# Fitting a nanobody to ribosomal protein S17

A surface that mixes exposed nonpolar side chains with acids and bases poses a chemical problem: a binder must cover the greasy patches without burying a charge or backbone group that has no partner. Archaeal 30S ribosomal protein S17 presents such a surface, formed by β-strands and neighbouring loops.

Target: MMATCNDEKCFKHGSIKLRGGTIEGVVVSDKGRRTVIVERPLVKYISKYERSARRNSRIAAHNPDCIGAKEGDAVKISECRKLSRTKAWSVVEITKKAERGS

Starting nanobody: QVQLVESGGGSAQPGGSLRLSCAVSGSSFDALLMGWFRQAPGKQRELVARIYMSTGGANYADSVKGRFTISRDNGWNTVYLQSNSLKPEDSAVYYCNVAAYDYRPDSIELYWGQGTQVTVSS

The two are predicted to dock like this:
């Protein structure tokens, strides 16, 4: 048994297939079981002015145990089919960990 | 692109107070999450307090609940840690941390301050 998880919704060790590209955000809640809330701004490309409009989105994403993203981490998430009523994304990678031991 | 300037550290007597500040500057970024971590000699860095910049909501380590308060200014470019009822165990280097969406290169970046020493004498 290699480093696998028993999560049927894990894209690596379960049956869930990811649909395409990734977006990046920060984990703002890790309180749910195998679920994180990821926040990122919704922004237009700005070529001439610094800001035209600013909104944030909060996206519920599946958090496989083998990834284990925590509040404060920078993560990439990818869209998948609906896993629950509000969850159609999965964490695929922690790009930057918020806290580490020395 | 993003710079952090910490201030407000120093010495205090037990039961005293200090107010730490972290000013964030730079262009083409949105701060999403800011907070304070601390590290005492021989220990791992630990979270002290965190504020969500969009809502103003805050989380605290159990060891500081009721004694420390994190807040942000109206411009959302400065975060404060009001540290009351200080104990010798609060002595550590305190680091400001920012999780920011950096529009160049269009990613989440984590920035750390240089650290400010807090010393609570017995």
């Amino acid at each position: 048994m290699m480093a696998t998880c028993n999560d049927e919704k894990c894209f690596k060790h379960g049956s869930i297939k990811l649909r395409g590209g990734t977006i990046e955000g920060v984990v703002v809640s890790d309180k749910g079981r195998r679920t994180v809330i990821v926040e990122r701004p919704l922004v237009k490309y700005i070529s001439k002015y610094e800001r035209s409009a600013r909104r944030n989105s909060r996206i519920a994403a599946h958090n496989p145990d083998c990834i284990g993203a925590k509040e404060g981490d920078a993560v990439k998430i990818s869209e998948c089919r609906k896993l629950s009523r509000t969850k159609a994304w999965s964490v695929v990678e922690i790009t930057k960990k918020a806290e580490r031991g020395s | 692109q993003v710079q952090l300037v910490e201030s407000g550290g120093g010495s205090a007597q037990p039961g005293g107070s200090l107010r730490l500040s972290c000013a964030v500057s730079g262009s083409s970024f949105d701060a999403l999450l800011m907070g304070w971590f601390r590290q005492a000699p021989g220990k791992q860095r630990e979270l002290v307090a965190r504020i969500y910049m969009s809502t103003g909501g805050a989380n605290y380590a159990d060891s500081v609940k009721g004694r420390f308060t994190i807040s942000r200014d109206n411009g959302w470019n400065t975060v404060y840690l009001q540290s009351n009822s200080l104990k010798p165990e609060d002595s550590a280097v305190y680091y400001c941390n920012v999780a920011a969406y950096d529009y160049r290169p269009d990613s989440i970046e984590l920035y750390w301050g240089q650290g400010t020493q807090v010393t609570v004498s017995s």

Numbering runs sequentially along each chain, without an antibody scheme. All structures and binding outcomes here are computational estimates, and none has been measured. Each candidate is built from, and compared with, the best design so far, called the baseline.

## CDR3 and the strand surface

The first candidate has phenylalanine in place of Tyr103 and glycine in place of Ser107, and it ranks far lower. These CDR3 residues only graze the target's Pro41 and Glu24, so contacts hardly explain why no reliable complex emerges. Glycine may loosen the loop.

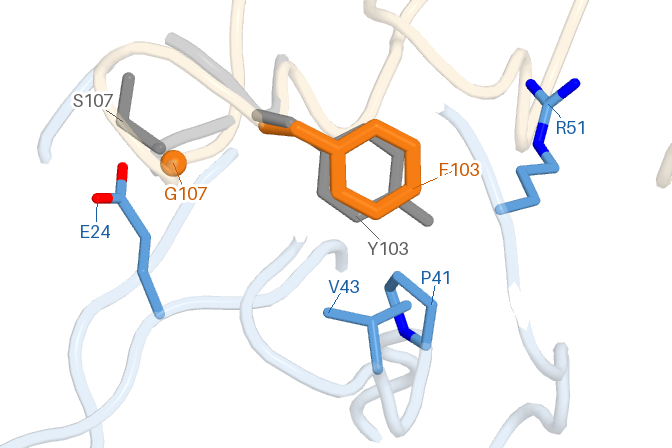
Phe103 and Gly107 near the target's Glu24 and Pro41, with old side chains gray, new ones orange and target residues blue. Throughout, dashed lines are the polar contacts of just the one model drawn; some don't hold up in repeat predictions, and the text doesn't count them.

With aspartate in place of Thr55, leucine in place of Arg104 and tyrosine in place of Ile108, predicted binding is much weaker and the pose uncertain. Only Ile108 has substantial contacts, resting on the target's Glu24, Gly25 and Ala74 and hydrogen-bonding through its backbone to Lys96. Tyrosine may be too bulky there.

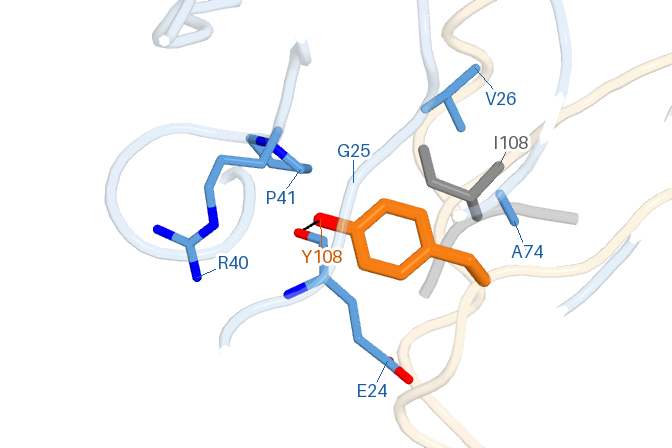
Tyrosine in place of Ile108, by the target's Glu24, Gly25 and Ala74.

Arginine in place of Ala99, on its own, ranks lower. The alanine just brushes the target's Val26, and without a dependable model of the new complex the cause is unclear.

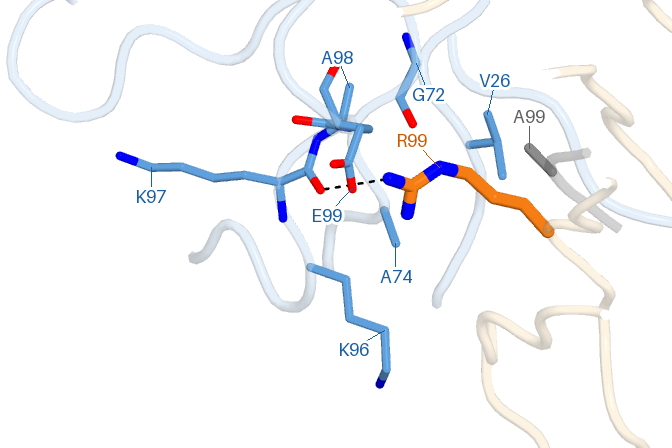
Arginine in place of Ala99, near the target's Val26, Lys96 and Lys97.

Aspartate in place of Thr55, isoleucine in place of Tyr101 and aspartate in place of Leu110 give far lower predicted affinity and no settled pose. Tyr101 hydrogen-bonds to the target's Arg40 and covers Pro41, while Leu110 lies against Lys96. Losing the ring or the leucine could sacrifice nonpolar packing.

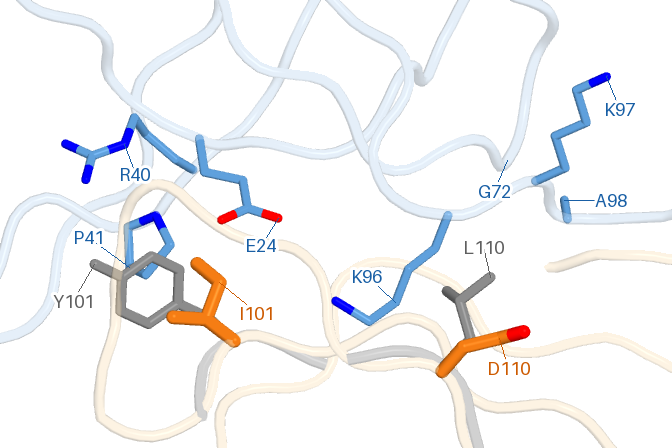
Ile101 and Asp110 with the target's Arg40, Pro41 and Lys96.

## Around Val28, Pro41 and Ala74 of the target

Phenylalanine in place of Tyr52, with lysine in place of Tyr101, ranks much lower and yields no trustworthy complex. In CDR2, Tyr52 contacts and hydrogen-bonds to the target's Val28 and Glu71. Phenylalanine lacks its hydroxyl, while lysine could bring positive charge close to the target's Arg40.

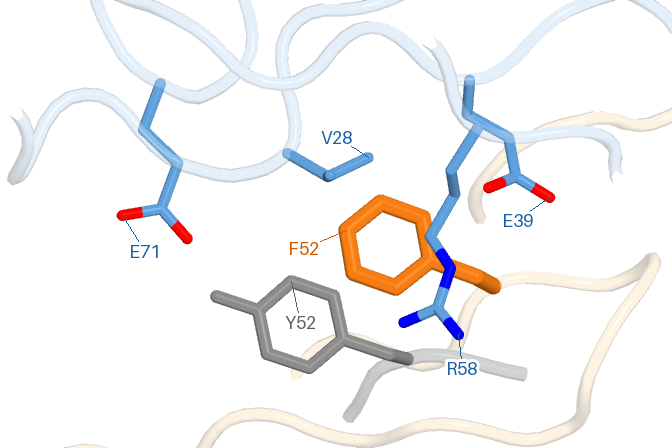
Phenylalanine in place of Tyr52, beside the target's Val28 and Glu71.

Predicted binding is far weaker with arginine in place of Tyr101 and serine in place of Leu110. The pose is unresolved, but arginine might repel the target's Arg40, and serine offers little to the hydrocarbon stem of its Lys96.

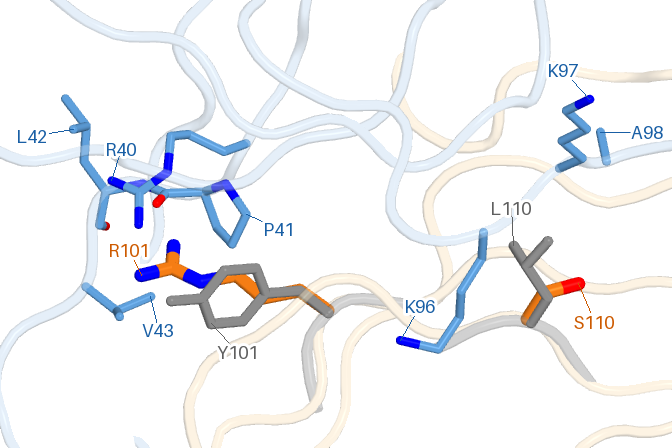
Arg101 and Ser110 with the target's Arg40, Pro41 and Lys96.

Valine in place of Ile108 raises predicted affinity and enters the baseline. It keeps the packing on the target's Glu24, Gly25 and Ala74 and the backbone bond to Lys96, while the binder's Ser54 gains contact with the target's Asn56. A shorter branched side chain may sit more comfortably over these small glycine and alanine residues.

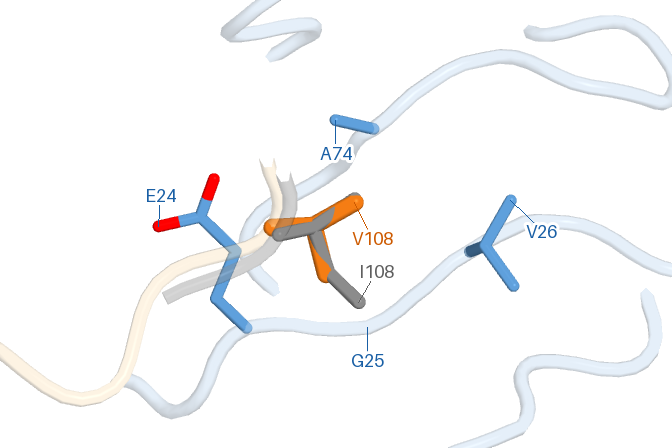
Valine in place of Ile108, over the target's Glu24, Gly25, Val26 and Ala74.

The next candidate combines phenylalanine in place of Tyr52, arginine in place of Ala99 and phenylalanine in place of Tyr101. It ranks higher, and all three replacements are kept. Both rings give up hydrogen bonds but hold their packing, Phe52 on the target's Val28 and Glu71, Phe101 on its Arg40 and Pro41. Arg99 trades contact with the target's Val26 for hydrogen bonds to the backbone of Lys96 and Lys97. Since Arg99 alone ranked lower earlier, its value apparently depends on its neighbours, and no single replacement earns the credit.

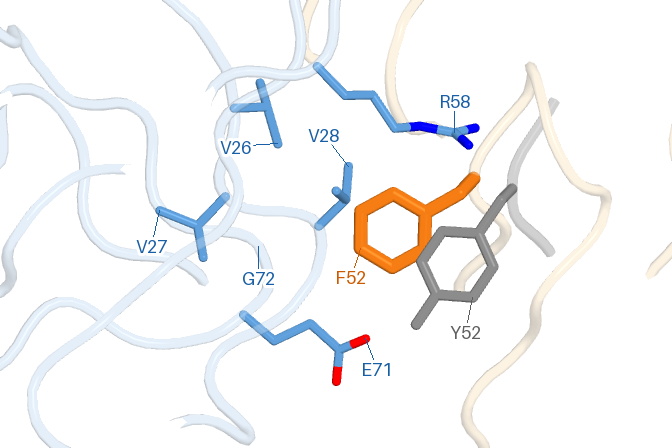
Phenylalanine in place of Tyr52, among the target's Val26, Val28 and Glu71.

Tyrosine in place of Asn97 and proline in place of Val108 make predicted binding much weaker, leaving no credible pose. Asn97 has no lasting target contact, but the backbone of Val108 now bonds to the target's Glu24 and Lys96. Proline has no amide hydrogen to donate and could disrupt this pairing.

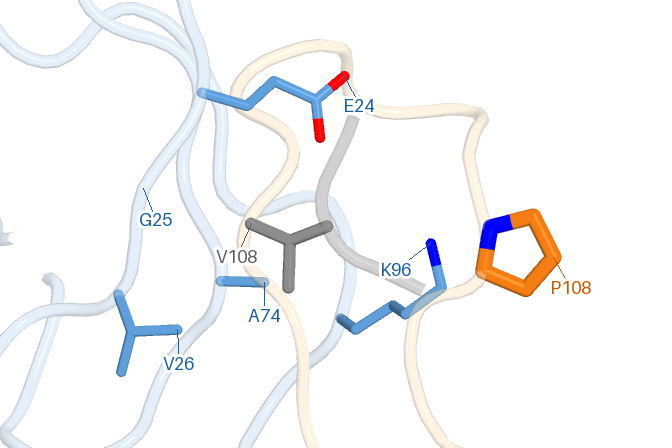
Proline in place of Val108, by the target's Glu24, Gly25 and Lys96.

## The CDR loops across the charged rim

Serine in place of Asp30, glutamine in place of Leu32 and glutamate in place of Ser107 rank far lower, with no reliable placement. In CDR1, Asp30 forms a salt bridge with the target's Arg51, and Leu32 covers its Val26 and Pro41. The replacements remove that charge and that nonpolar cover, and may also set an acid beside the target's Glu24.

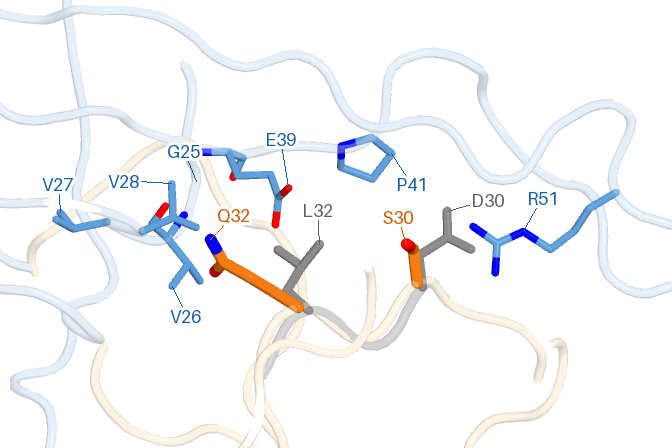
Ser30 and Gln32 near the target's Val26, Pro41 and Arg51.

With serine in place of Thr55 and arginine in place of Gly57, predicted affinity is higher, and both join the baseline. Ser55 loses a faint contact with the target's Arg58. Where glycine had no steady partner, Arg57 forms a salt bridge with the target's Glu71 and a hydrogen bond to its Val28 backbone. These plausibly outweigh hydrogen bonds lost by the binder's Arg50 and Ser54, although arginine is not tried alone.

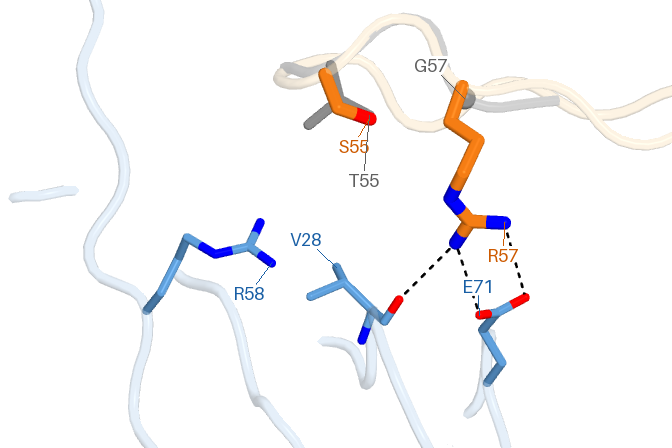
Arg57 and Ser55 with the target's Val28, Arg58 and Glu71.

Glycine in place of Asn97 and proline in place of Tyr103 rank lower. Tyr103 rests on the target's Pro41 in this baseline, whereas neither new residue holds a contact. The binder's Arg99 also loses its bond to the target's Lys96, and a new salt bridge from the binder's Asp106 to the target's Arg40 apparently fails to compensate.

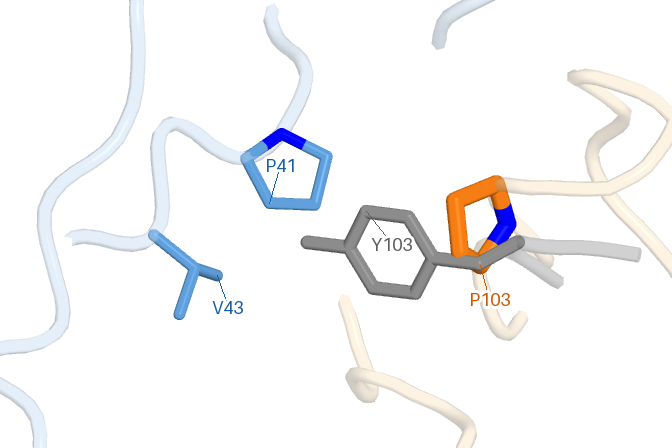
Proline in place of Tyr103, near the target's Pro41 and Val43.

Predicted binding is far weaker with glutamine in place of Ala31 and arginine in place of Ser54. The original residues contact the target little or not at all. The nanobody now adopts a different pose, with Gln31 skimming the target's Lys31 and Glu71 and the new arginine near that lysine, where repulsion is likely.

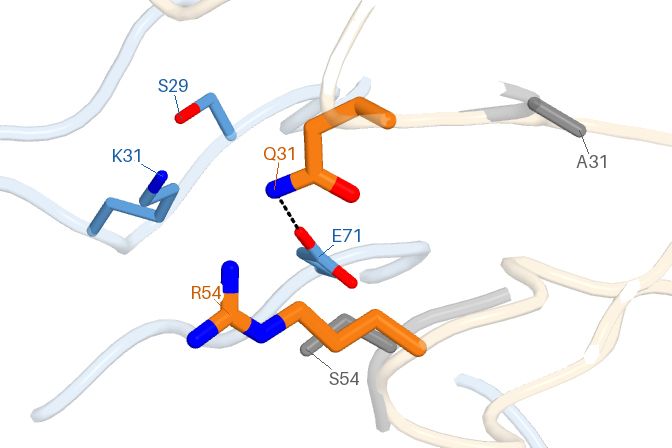
Arginine in place of Ser54 and glutamine in place of Ala31, with the target's Lys31 and Glu71.

Proline in place of Leu32, tyrosine in place of Arg50 and serine in place of Tyr103 rank much lower and produce no convincing complex. The original residues supply packing on the target's Val26, a salt bridge with Glu71 and packing on Pro41, respectively. Any of these losses could matter.

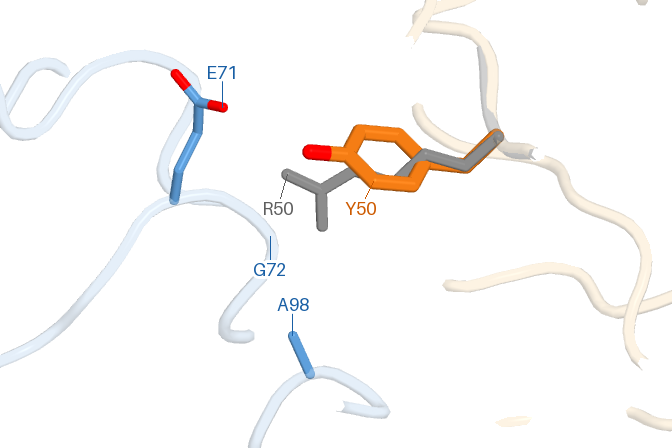
Tyrosine in place of Arg50, near the target's Glu71 and Gly72.

## Near the target's Lys96 and Glu71

Serine in place of Asp30 with tryptophan in place of Arg99 lowers predicted affinity. Serine forfeits the salt bridge that Asp30 now makes with the target's Arg54. Tryptophan lies against the target's Val26, Ala74 and Lys96 and keeps a hydrogen bond to Gly72, but loses those to the Lys96 and Lys97 backbone. Added packing seems insufficient to repay the polar losses.

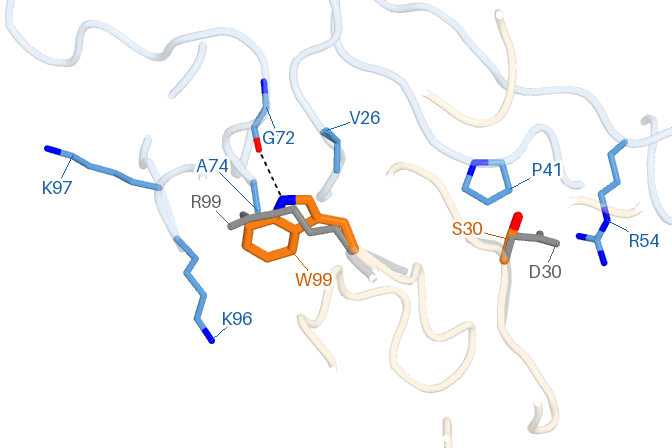
Trp99 and Ser30 with the target's Val26, Arg54, Ala74 and Lys96.

Isoleucine in place of Ala31 and phenylalanine in place of Leu110 rank lower. Ile31 only brushes the target's Arg54, while Phe110 reaches its Ala74 as well as Lys96. The binder's Arg99 loses its bond to that lysine, and Leu33 leaves the target's Gly72, suggesting that the ring crowds its neighbours.

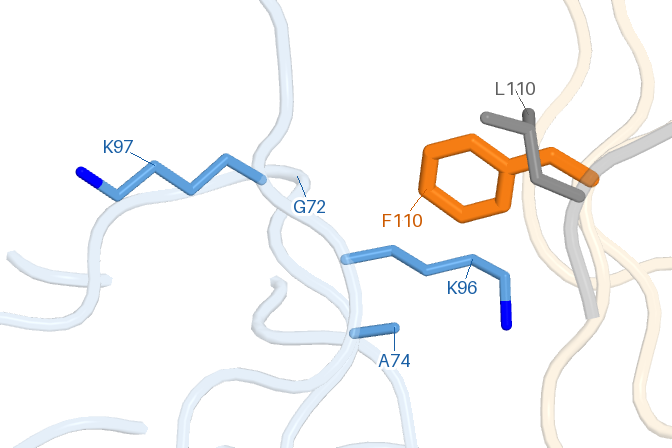
Phenylalanine in place of Leu110, by the target's Ala74 and Lys96.

Arginine in place of Phe52 gives far lower predicted affinity. It still contacts the target's Val28 and adds a hydrogen bond to its backbone, but sits close to the target's Arg58. The binder's Arg50 and Arg57 both lose their salt bridges with the target's Glu71, so this corner probably holds too much positive charge.

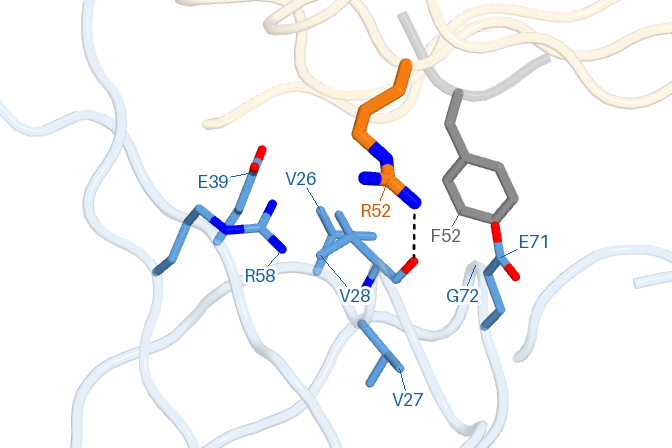
Arginine in place of Phe52, among the target's Val28, Arg58 and Glu71.

## What this surface asks of a binder

The best design carries Phe52, Ser55, Arg57, Arg99, Phe101 and Val108. It ranks far higher than the starting nanobody, and its interface is modelled with confidence.

Final nanobody: QVQLVESGGGSAQPGGSLRLSCAVSGSSFDALLMGWFRQAPGKQRELVARIFMSSGRANYADSVKGRFTISRDNGWNTVYLQSNSLKPEDSAVYYCNVRAFDYRPDSVELYWGQGTQVTVSS

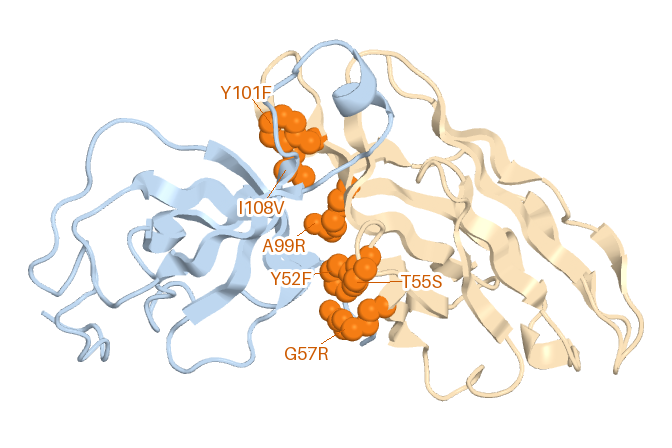
The final complex, with the target pale blue, the binder pale orange and side chains that differ from the start as orange spheres.

The predictions favor nonpolar cover for the target's strands: leucine at binder position 32 on Val26, an uncharged ring at 52 on Val28, and rings at 101 and 103 on Pro41. Position 108 suits a compact valine, with its backbone free to bond to the target's Glu24 and Lys96, and leucine at 110 lies along that lysine.

Around this core, they favor charges with specific partners. The binder's Arg50 and Arg57 pair with the target's Glu71, Asp30 with its Arg54, and Glu109 with its Lys96. Given suitable neighbours, the binder's Arg99 bonds to the target's backbone at Gly72, Lys96 and Lys97.

The clearest thing to avoid is positive charge at binder position 52. Basic residues at 54 or 101, tyrosine or proline at 108, and polar or bulkier residues at 110 also appear unfavorable, though they occur only alongside other replacements.